# Tuning a minibinder against an archaeal PIN-domain protein

Target, a putative nucleic acid-binding protein with a PIN domain: MEIADTTVISNFTLINRLDILANTIKLCTTEEVIEELKACAEKGILMFEFDVDIKIISMDDEERLAFLKLTEKFGRGEASCLAIGMHRKVSILTDDFDARRFAQRTGIPVSGTIGVLVNAVDRGIISKEEGNELLNRMIEKGFYSPFETLDQLLL

Starting binder, 81 residues: MSIDDLDEEELREYQELGRKYLVRLVRIRKSGEDAEEEFRELIKEMRDNFPRIMERLGEEVDLDDYANIDKIIRLFRRYVI

Folding the sequences together gives this model.
């Protein structure tokens, strides 16, 4: 189970390939992330209508206390993913620099869009060529990627 | 060095170093020649610069055993990509 934030979900949504994300991982997210995606859709930034199964995770009481503190620095979607990642043995998926920094500092397993694409290629869900094409389309849509191709990351 | 003491530019350089280590690990895995010696040298360097990450990886796999390089690559990806 991996809990994806708005940044990762939107990268796949903007290129109409949320199916790849849902097929590569057991996709979970939070109500707070869903609220952010709906707000983006209302502004016309993306289309938030998809036929993929996404499990929505609710925070328990301890997680909600951490969440409230985290909203002092992070958006609600990011704070909800971090709060759950702090209290459960699960990975979070985010491309946000500050959220990744916090996760690394506190020992929360964290990956992002590149990690999903590499995983999808490794599992044979997409070819290397398809993975690179998806990455290129994401970069064209504004994804700031540390890599131009997946080639150096694949065995 | 503590990651808590880094400013934004220094933290970006630290993250970039992690990605460079991942690329070097993959290159070593594909090279075949002198791979085990290069692997040992790289693991030492990674322990020096990423001690917390390497401690966590060491809990899951023997980092000194080149036979584990594929697993080490997959685990290290979780921190850098």
């Amino acid at each position: 189970m991996e809990i994806a934030d708005t940044t990762v979900i939107s990268n796949f949504t903007l290129i109409n390939r949320l199916d790849i994300l849902a097929n590569t991982i057991k996709l979970c997210t939070t109500e707070e992330v869903i609220e952010e995606l709906k707000a983006c859709a209302e502004k016309g930034i993306l289309m938030f209508e998809f036929d993929v199964d996404i499990k929505i995770i609710s925070m328990d009481d301890e997680e909600r206390l951490a969440f409230l503190k985290l909203t002092e620095k992070f958006g609600r979607g990011e704070a909800s993913c971090l709060a759950i990642g702090m209290h459960r043995k699960v990975s979070i998926l985010t491309d946000d620099f500050d959220a990744r920094r916090f996760a690394q500092r506190t020992g929360i397993p964290v990956s992002g869009t590149i990690g999903v694409l590499v995983n999808a290629v490794d599992r044979g869900i997409i070819s290397k060529e398809e993975g690179n094409e998806l990455l290129n389309r994401m970069i064209e849509k504004g994804f700031y990627s540390p890599f131009e191709t997946l080639d150096q990351l694949l065995l | 060095m503590s990651i808590d003491d880094l400013d934004e530019e220094e933290l970006r350089e630290y993250q970039e170093l992690g990605r460079k280590y991942l690329v070097r690990l993959v290159r070593i895995r594909k090279s075949g020649e002198d791979a085990e010696e290069e692997f040992r040298e790289l693991i030492k360097e990674m322990r020096d610069n990423f001690p917390r990450i390497m401690e966590r990886l060491g809990e899951e796999v023997d980092l000194d055993d080149y036979a584990n390089i594929d697993k080490i690559i997959r685990l290290f990806r979780r921190y850098v990509i």

The target site has a polar, largely basic helix (F97 to R105), an adjoining stretch (G107 to G112), and a mostly hydrophobic patch (I114, V118, F147, L153, L155). Binder helix 1 runs from target F97 to L155, while helix 4 and the terminal I81 lie near target G112 and V118. Changes always refer to the binder, and residues numbered above 81 are the target's.

All structures and outcomes here are computed, and none comes from an assay.

## 1. R78W

R78, in helix 4, only grazes target V110 and S111. Predicted binding worsens with R78W. The tryptophan packs against target E2, L93 and S111, but binder R77 loses its hydrogen bond to the L153 backbone. The bulky ring may displace the helix end. The starting binder remains the working design.

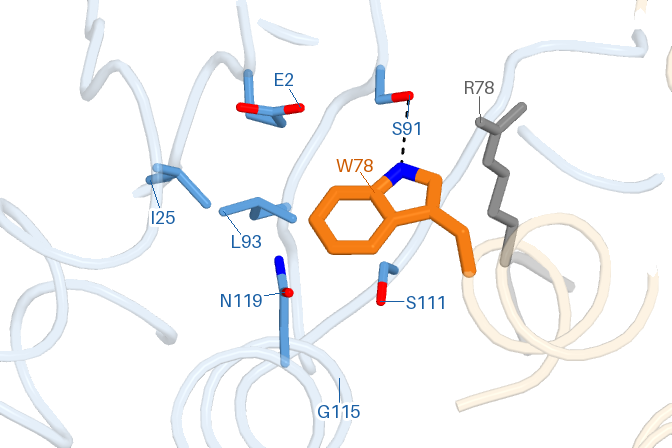
R78W near target E2, L93 and S111, with the old side chain gray, the new one orange and target residues blue. Each close-up shows one of several predicted models, with close polar atoms joined by dashes; some don't hold up in repeat predictions, and the text doesn't count them.

## 2. E8A, R12E, V23Q

In helix 1, E8 brushes target F97, R12 packs against it, and V23 rests on F147 and Q152. These changes render the binder far less potent in the prediction. No reliable pose emerges, so contacts cannot explain the result. A polar glutamine beside F147 is one suspect, but the changes cannot be separated. All are dropped.

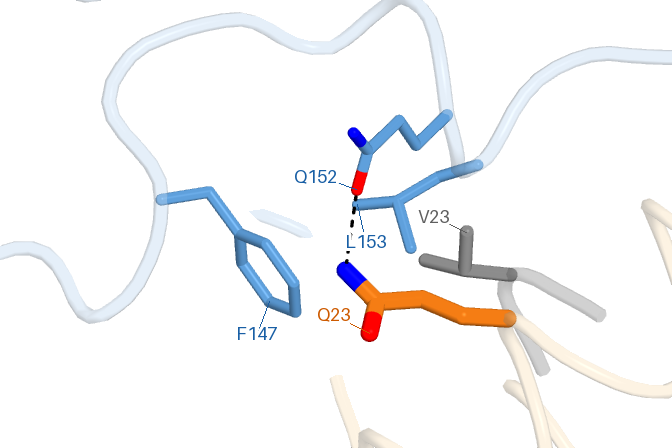
V23Q with target F147, Q152 and L153.

## 3. I3V, L11F, V80F

I3, in the N-terminal loop, skims target R105. L11 in helix 1 packs on F97 and R101, and V80 in helix 4 grazes R100. Together, the changes improve computed binding greatly. V3 packs on Q104, and F11 spans F97, R100, R101 and Q104, while F80 stays marginal. An aromatic ring plausibly suits F97 and the long arginine side chains, though its contribution is not isolated. This variant becomes the working design.

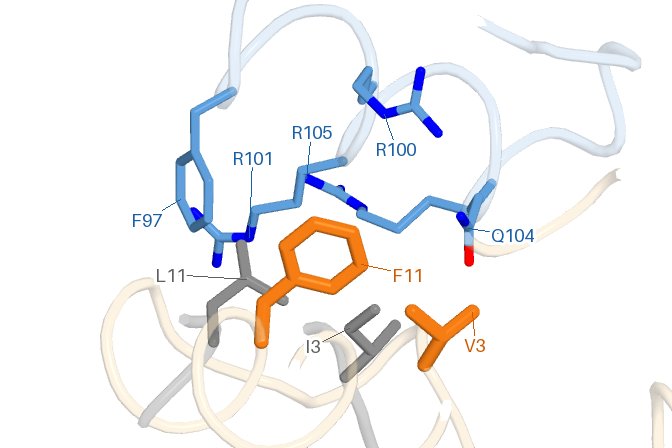
L11F and I3V with target F97, R100, R101, Q104 and R105.

## 4. R52S, D70V

R52, in helix 3, has no stable target contact, and D70 in helix 4 leans on target L155. With both changes in place, the target is predicted to be engaged about as well as before. S52 makes no stable contact either, and V70 only brushes L155, suggesting that both positions are peripheral here. Neither change is kept.

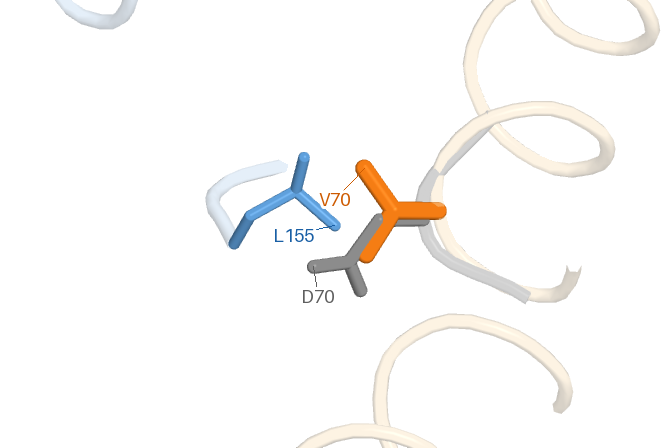
D70V beside target L155.

## 5. Q15E

Q15, in helix 1, lightly touches target R100 and Q104. Predicted binding after Q15E is stronger. The glutamate forms a salt bridge with R100, the likely reason for the gain: it supplies a complementary charge with little change in size. Binder Y14 also gains packing on Q104. E15 joins the working design.

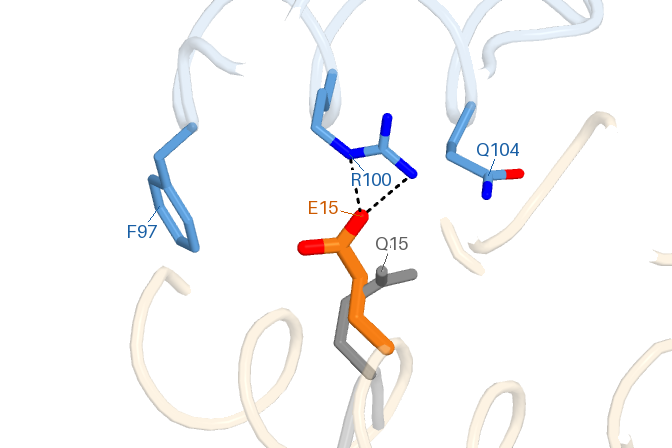
Q15E with target F97, R100 and Q104.

## 6. E8D, Y79W

E8 packs on target F97, near the like-charged D98. Y79, in helix 4, packs on P109 and hydrogen-bonds through its backbone to R100, Q104 and V110. The pair helps modelled binding. D8, still near D98, adds a salt bridge to R101. W79 covers G107, I108 and P109, and binder Y14 gains a hydrogen bond to Q104. Charge pairing and the broader ring could both contribute. Both changes are carried forward.

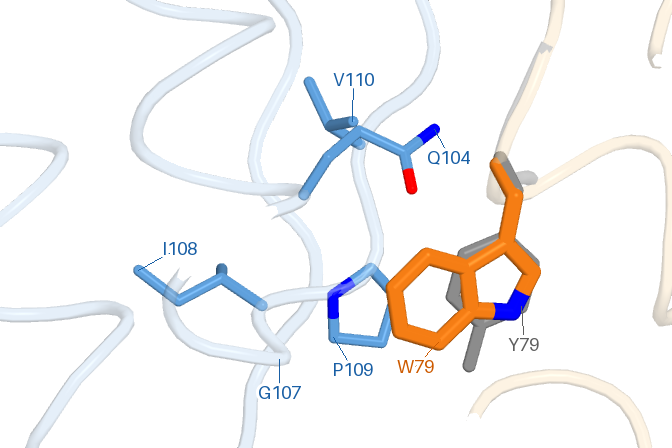
Y79W with target Q104 and G107 to V110.

## 7. R29W, R56M, I81Q

R29 in helix 1 packs on target L155, and R56 in helix 3 hydrogen-bonds to the G107 backbone. I81 packs on I114, G115, V118 and L153, with backbone bonds to S111, G112 and G115. The changes leave the binder less potent in the model. W29 still meets L155, but M56 lacks the hydrogen bond, and Q81 loses the S111 bond and packing on G115 and V118. An amide probably suits this hydrophobic patch poorly, although R56M may share the cost. The working design stands.

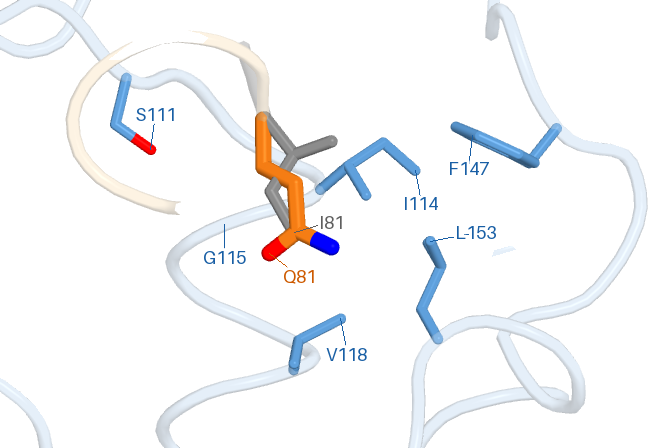
I81Q among target S111, I114, G115, V118, F147 and L153.

## 8. D4W, L6Q, F11L

In the N-terminal loop, D4 grazes target R105 and the L6 backbone bonds to R101. F11 spans F97, R100, R101 and Q104. Computed binding worsens sharply. W4 packs on R105, but Q6 loses steady contact, L11 reaches only R101 and R105, and the D8 salt bridge disappears. This fits a role for the ring at 11 without proving it. The variant is set aside.

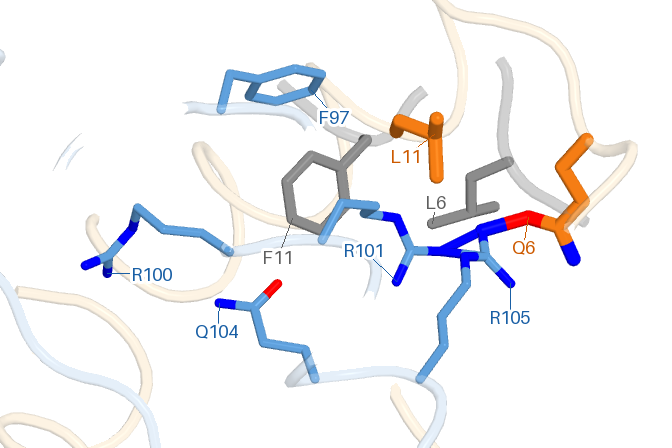
F11L and L6Q with target F97, R100, R101, Q104 and R105.

## 9. R12L

R12 lies against target F97. With leucine in place, predicted engagement is about equal to the working design's. L12 packs on the same ring, so the contact seems to need hydrocarbon surface more than charge. R12 is retained.

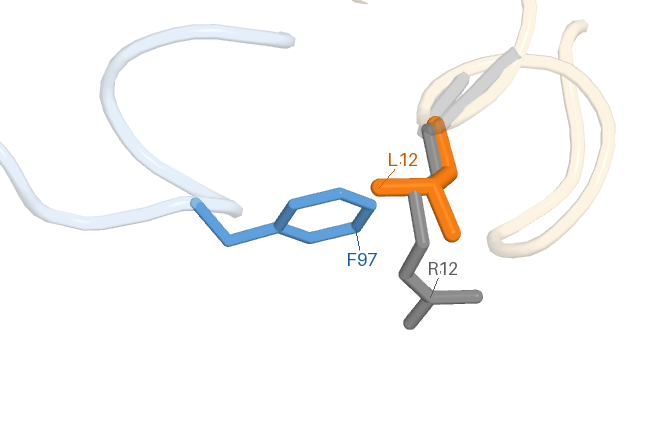
R12L beside target F97.

## 10. Y14Q, D70N

Y14, in helix 1, packs against target Q104 and hydrogen-bonds to it, while D70 now just brushes L155. Modelled binding after these changes is weaker. Q14 has no lasting contact and N70 remains marginal. Losing the tyrosine is the likelier cause, even though binder E15 picks up a bond to Q104. Both are discarded.

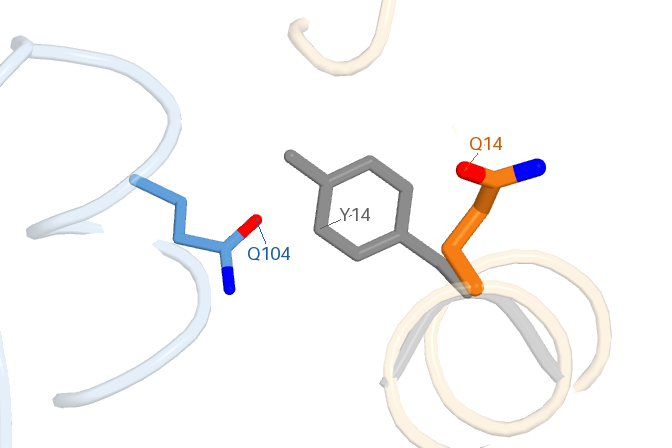
Y14Q near target Q104.

## 11. V26L, K30L

In helix 1, V26 packs on target L153 and L155, and K30 packs on L155 while bonding to the L154 backbone. The pair leaves predicted binding essentially unchanged. Both leucines preserve the packing, but the hydrogen bond goes. That bond may be dispensable, or offset by added hydrophobic surface. The working design stays.

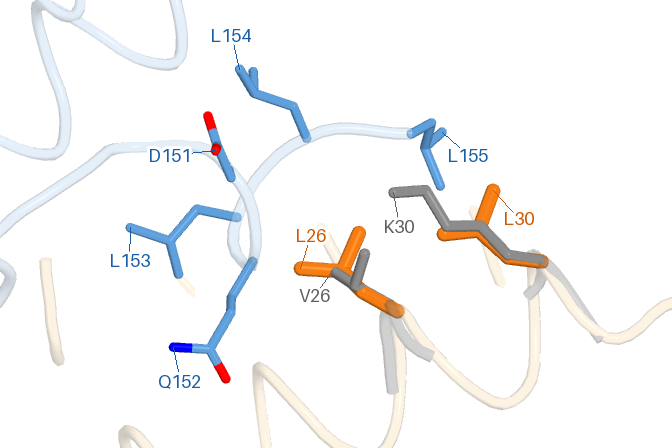
V26L and K30L along target D151 to L155.

## 12. V3D, R77F, R78S

V3 packs on target Q104 and R105. In helix 4, R77 packs on V118 and forms a salt bridge with D122, while R78 bonds backbone to backbone with V110. These changes make the binder far less potent in the prediction. D3 loses steady contact despite the nearby positive charge. F77 packs on V118 and L153 but cannot pair with D122, and S78 loses the backbone bond. The losses may compound, and none of the changes is kept.

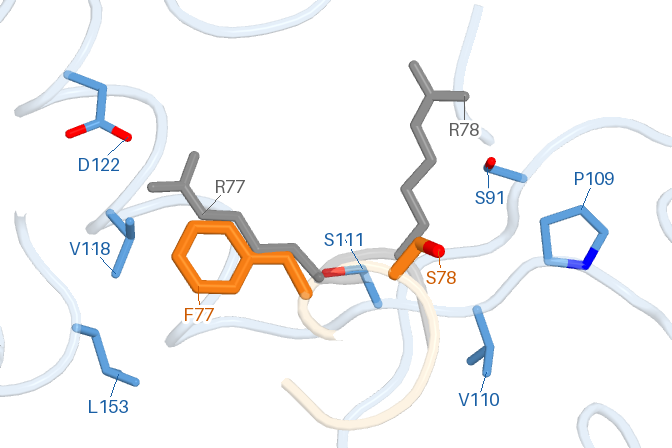
R77F and R78S with target P109, V110, S111, V118, D122 and L153.

## 13. W79T

W79 covers target G107, I108 and P109, and its backbone bonds to R100 and Q104. Computed binding worsens with threonine. Those backbone bonds survive, but the packing vanishes, as does the bond from binder I81 to S111. Threonine appears too small to cover this loop. W79 stays.

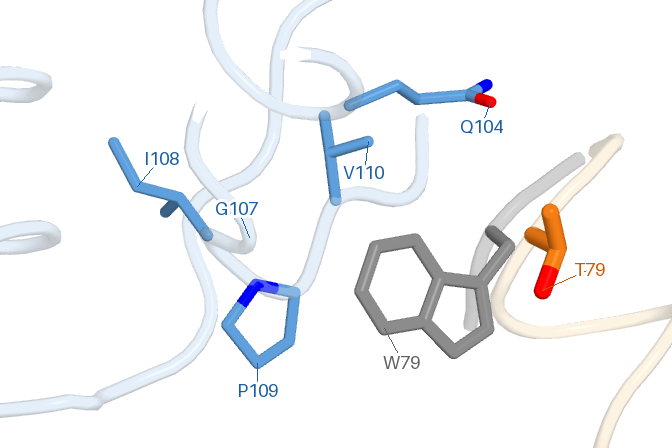
W79T with target Q104 and G107 to V110.

## 14. D4E, R19K

D4 skims target R105. R19, in helix 1, packs on P146 and F147, close to the like-charged R100. With both changes in place, the target is engaged about as well in the model. E4 remains marginal and K19 keeps the packing, presumably because lysine offers a similar aliphatic stem. Neither is adopted.

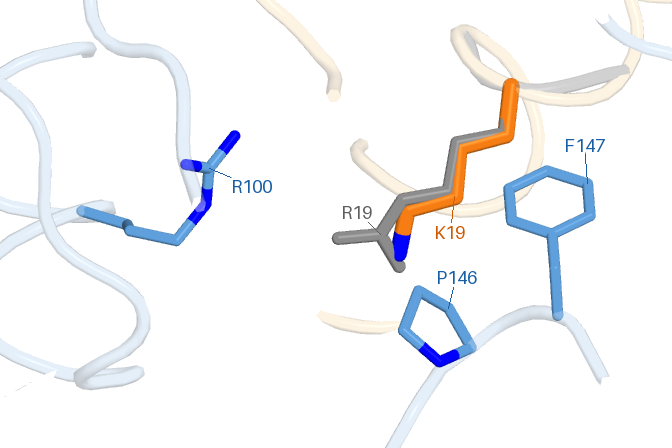
R19K with target R100, P146 and F147.

## 15. D8Y, R12L, W79V

D8 pairs with target R101, both D8 and R12 pack on F97, and W79 covers G107 to P109. Predicted binding after these changes is much weaker. Y8 and L12 still meet F97, but the salt bridge is gone, and V79 loses the loop packing and the R100 bond. Since R12L alone is neutral, positions 8 and 79 are the likely causes. The working design is unchanged.

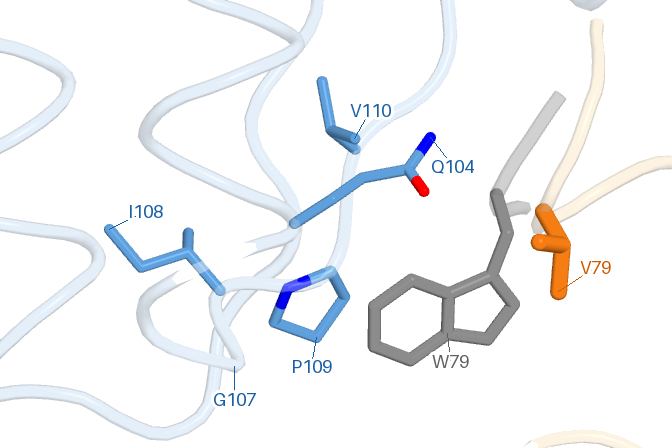
W79V with target Q104 and G107 to V110.

## 16. V3I, R29K, F80Y

V3 packs on target Q104 and R105, R29 rests on L155, and F80 grazes R100, Q104 and V110. The changes hurt modelled binding badly. All three new residues keep those contacts, and I3 adds a backbone bond to R105. Elsewhere, binder L6 and Y14 lose their bonds to R101 and Q104, and F11 leaves R100. The contacts at the changed positions do not explain so large a drop. The variant is not kept.

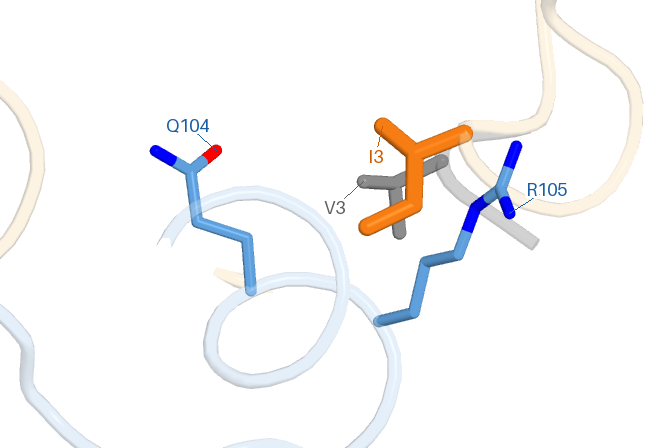
V3I with target Q104 and R105.

## The final design

The best design is variant 6, which carries I3V, E8D, L11F, Q15E, Y79W and V80F. Its modelled interface is confident, and it is predicted to bind far better than the starting binder.

Final sequence: MSVDDLDDEEFREYEELGRKYLVRLVRIRKSGEDAEEEFRELIKEMRDNFPRIMERLGEEVDLDDYANIDKIIRLFRRWFI

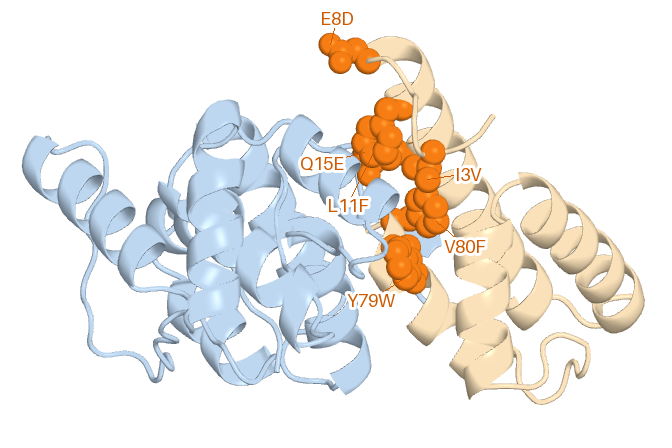
The final complex, with the target pale blue, the binder pale orange and side chains that differ from the start as orange spheres.

## What this target wants

The clearest preferences in the predictions, each backed by a single change, are glutamate at binder position 15 to pair with target R100, and a large aromatic rather than a small side chain at 79 to cover G107 to P109.

Combined changes suggest further preferences. Against the target's basic helix, the predictions favor valine at 3, aspartate at 8, phenylalanine at 11 and tyrosine at 14. Against the hydrophobic patch, they favor nonpolar residues at 23 and 81, with arginine at 77 reaching target D122. Positions 4, 12, 19, 26, 30, 52 and 70 tolerate at least some substitution.

The predictions argue against tryptophan at 78 and against giving up the salt bridges or aromatic packing. Even conservative swaps need care, since V3I, R29K and F80Y together bring a large computed loss.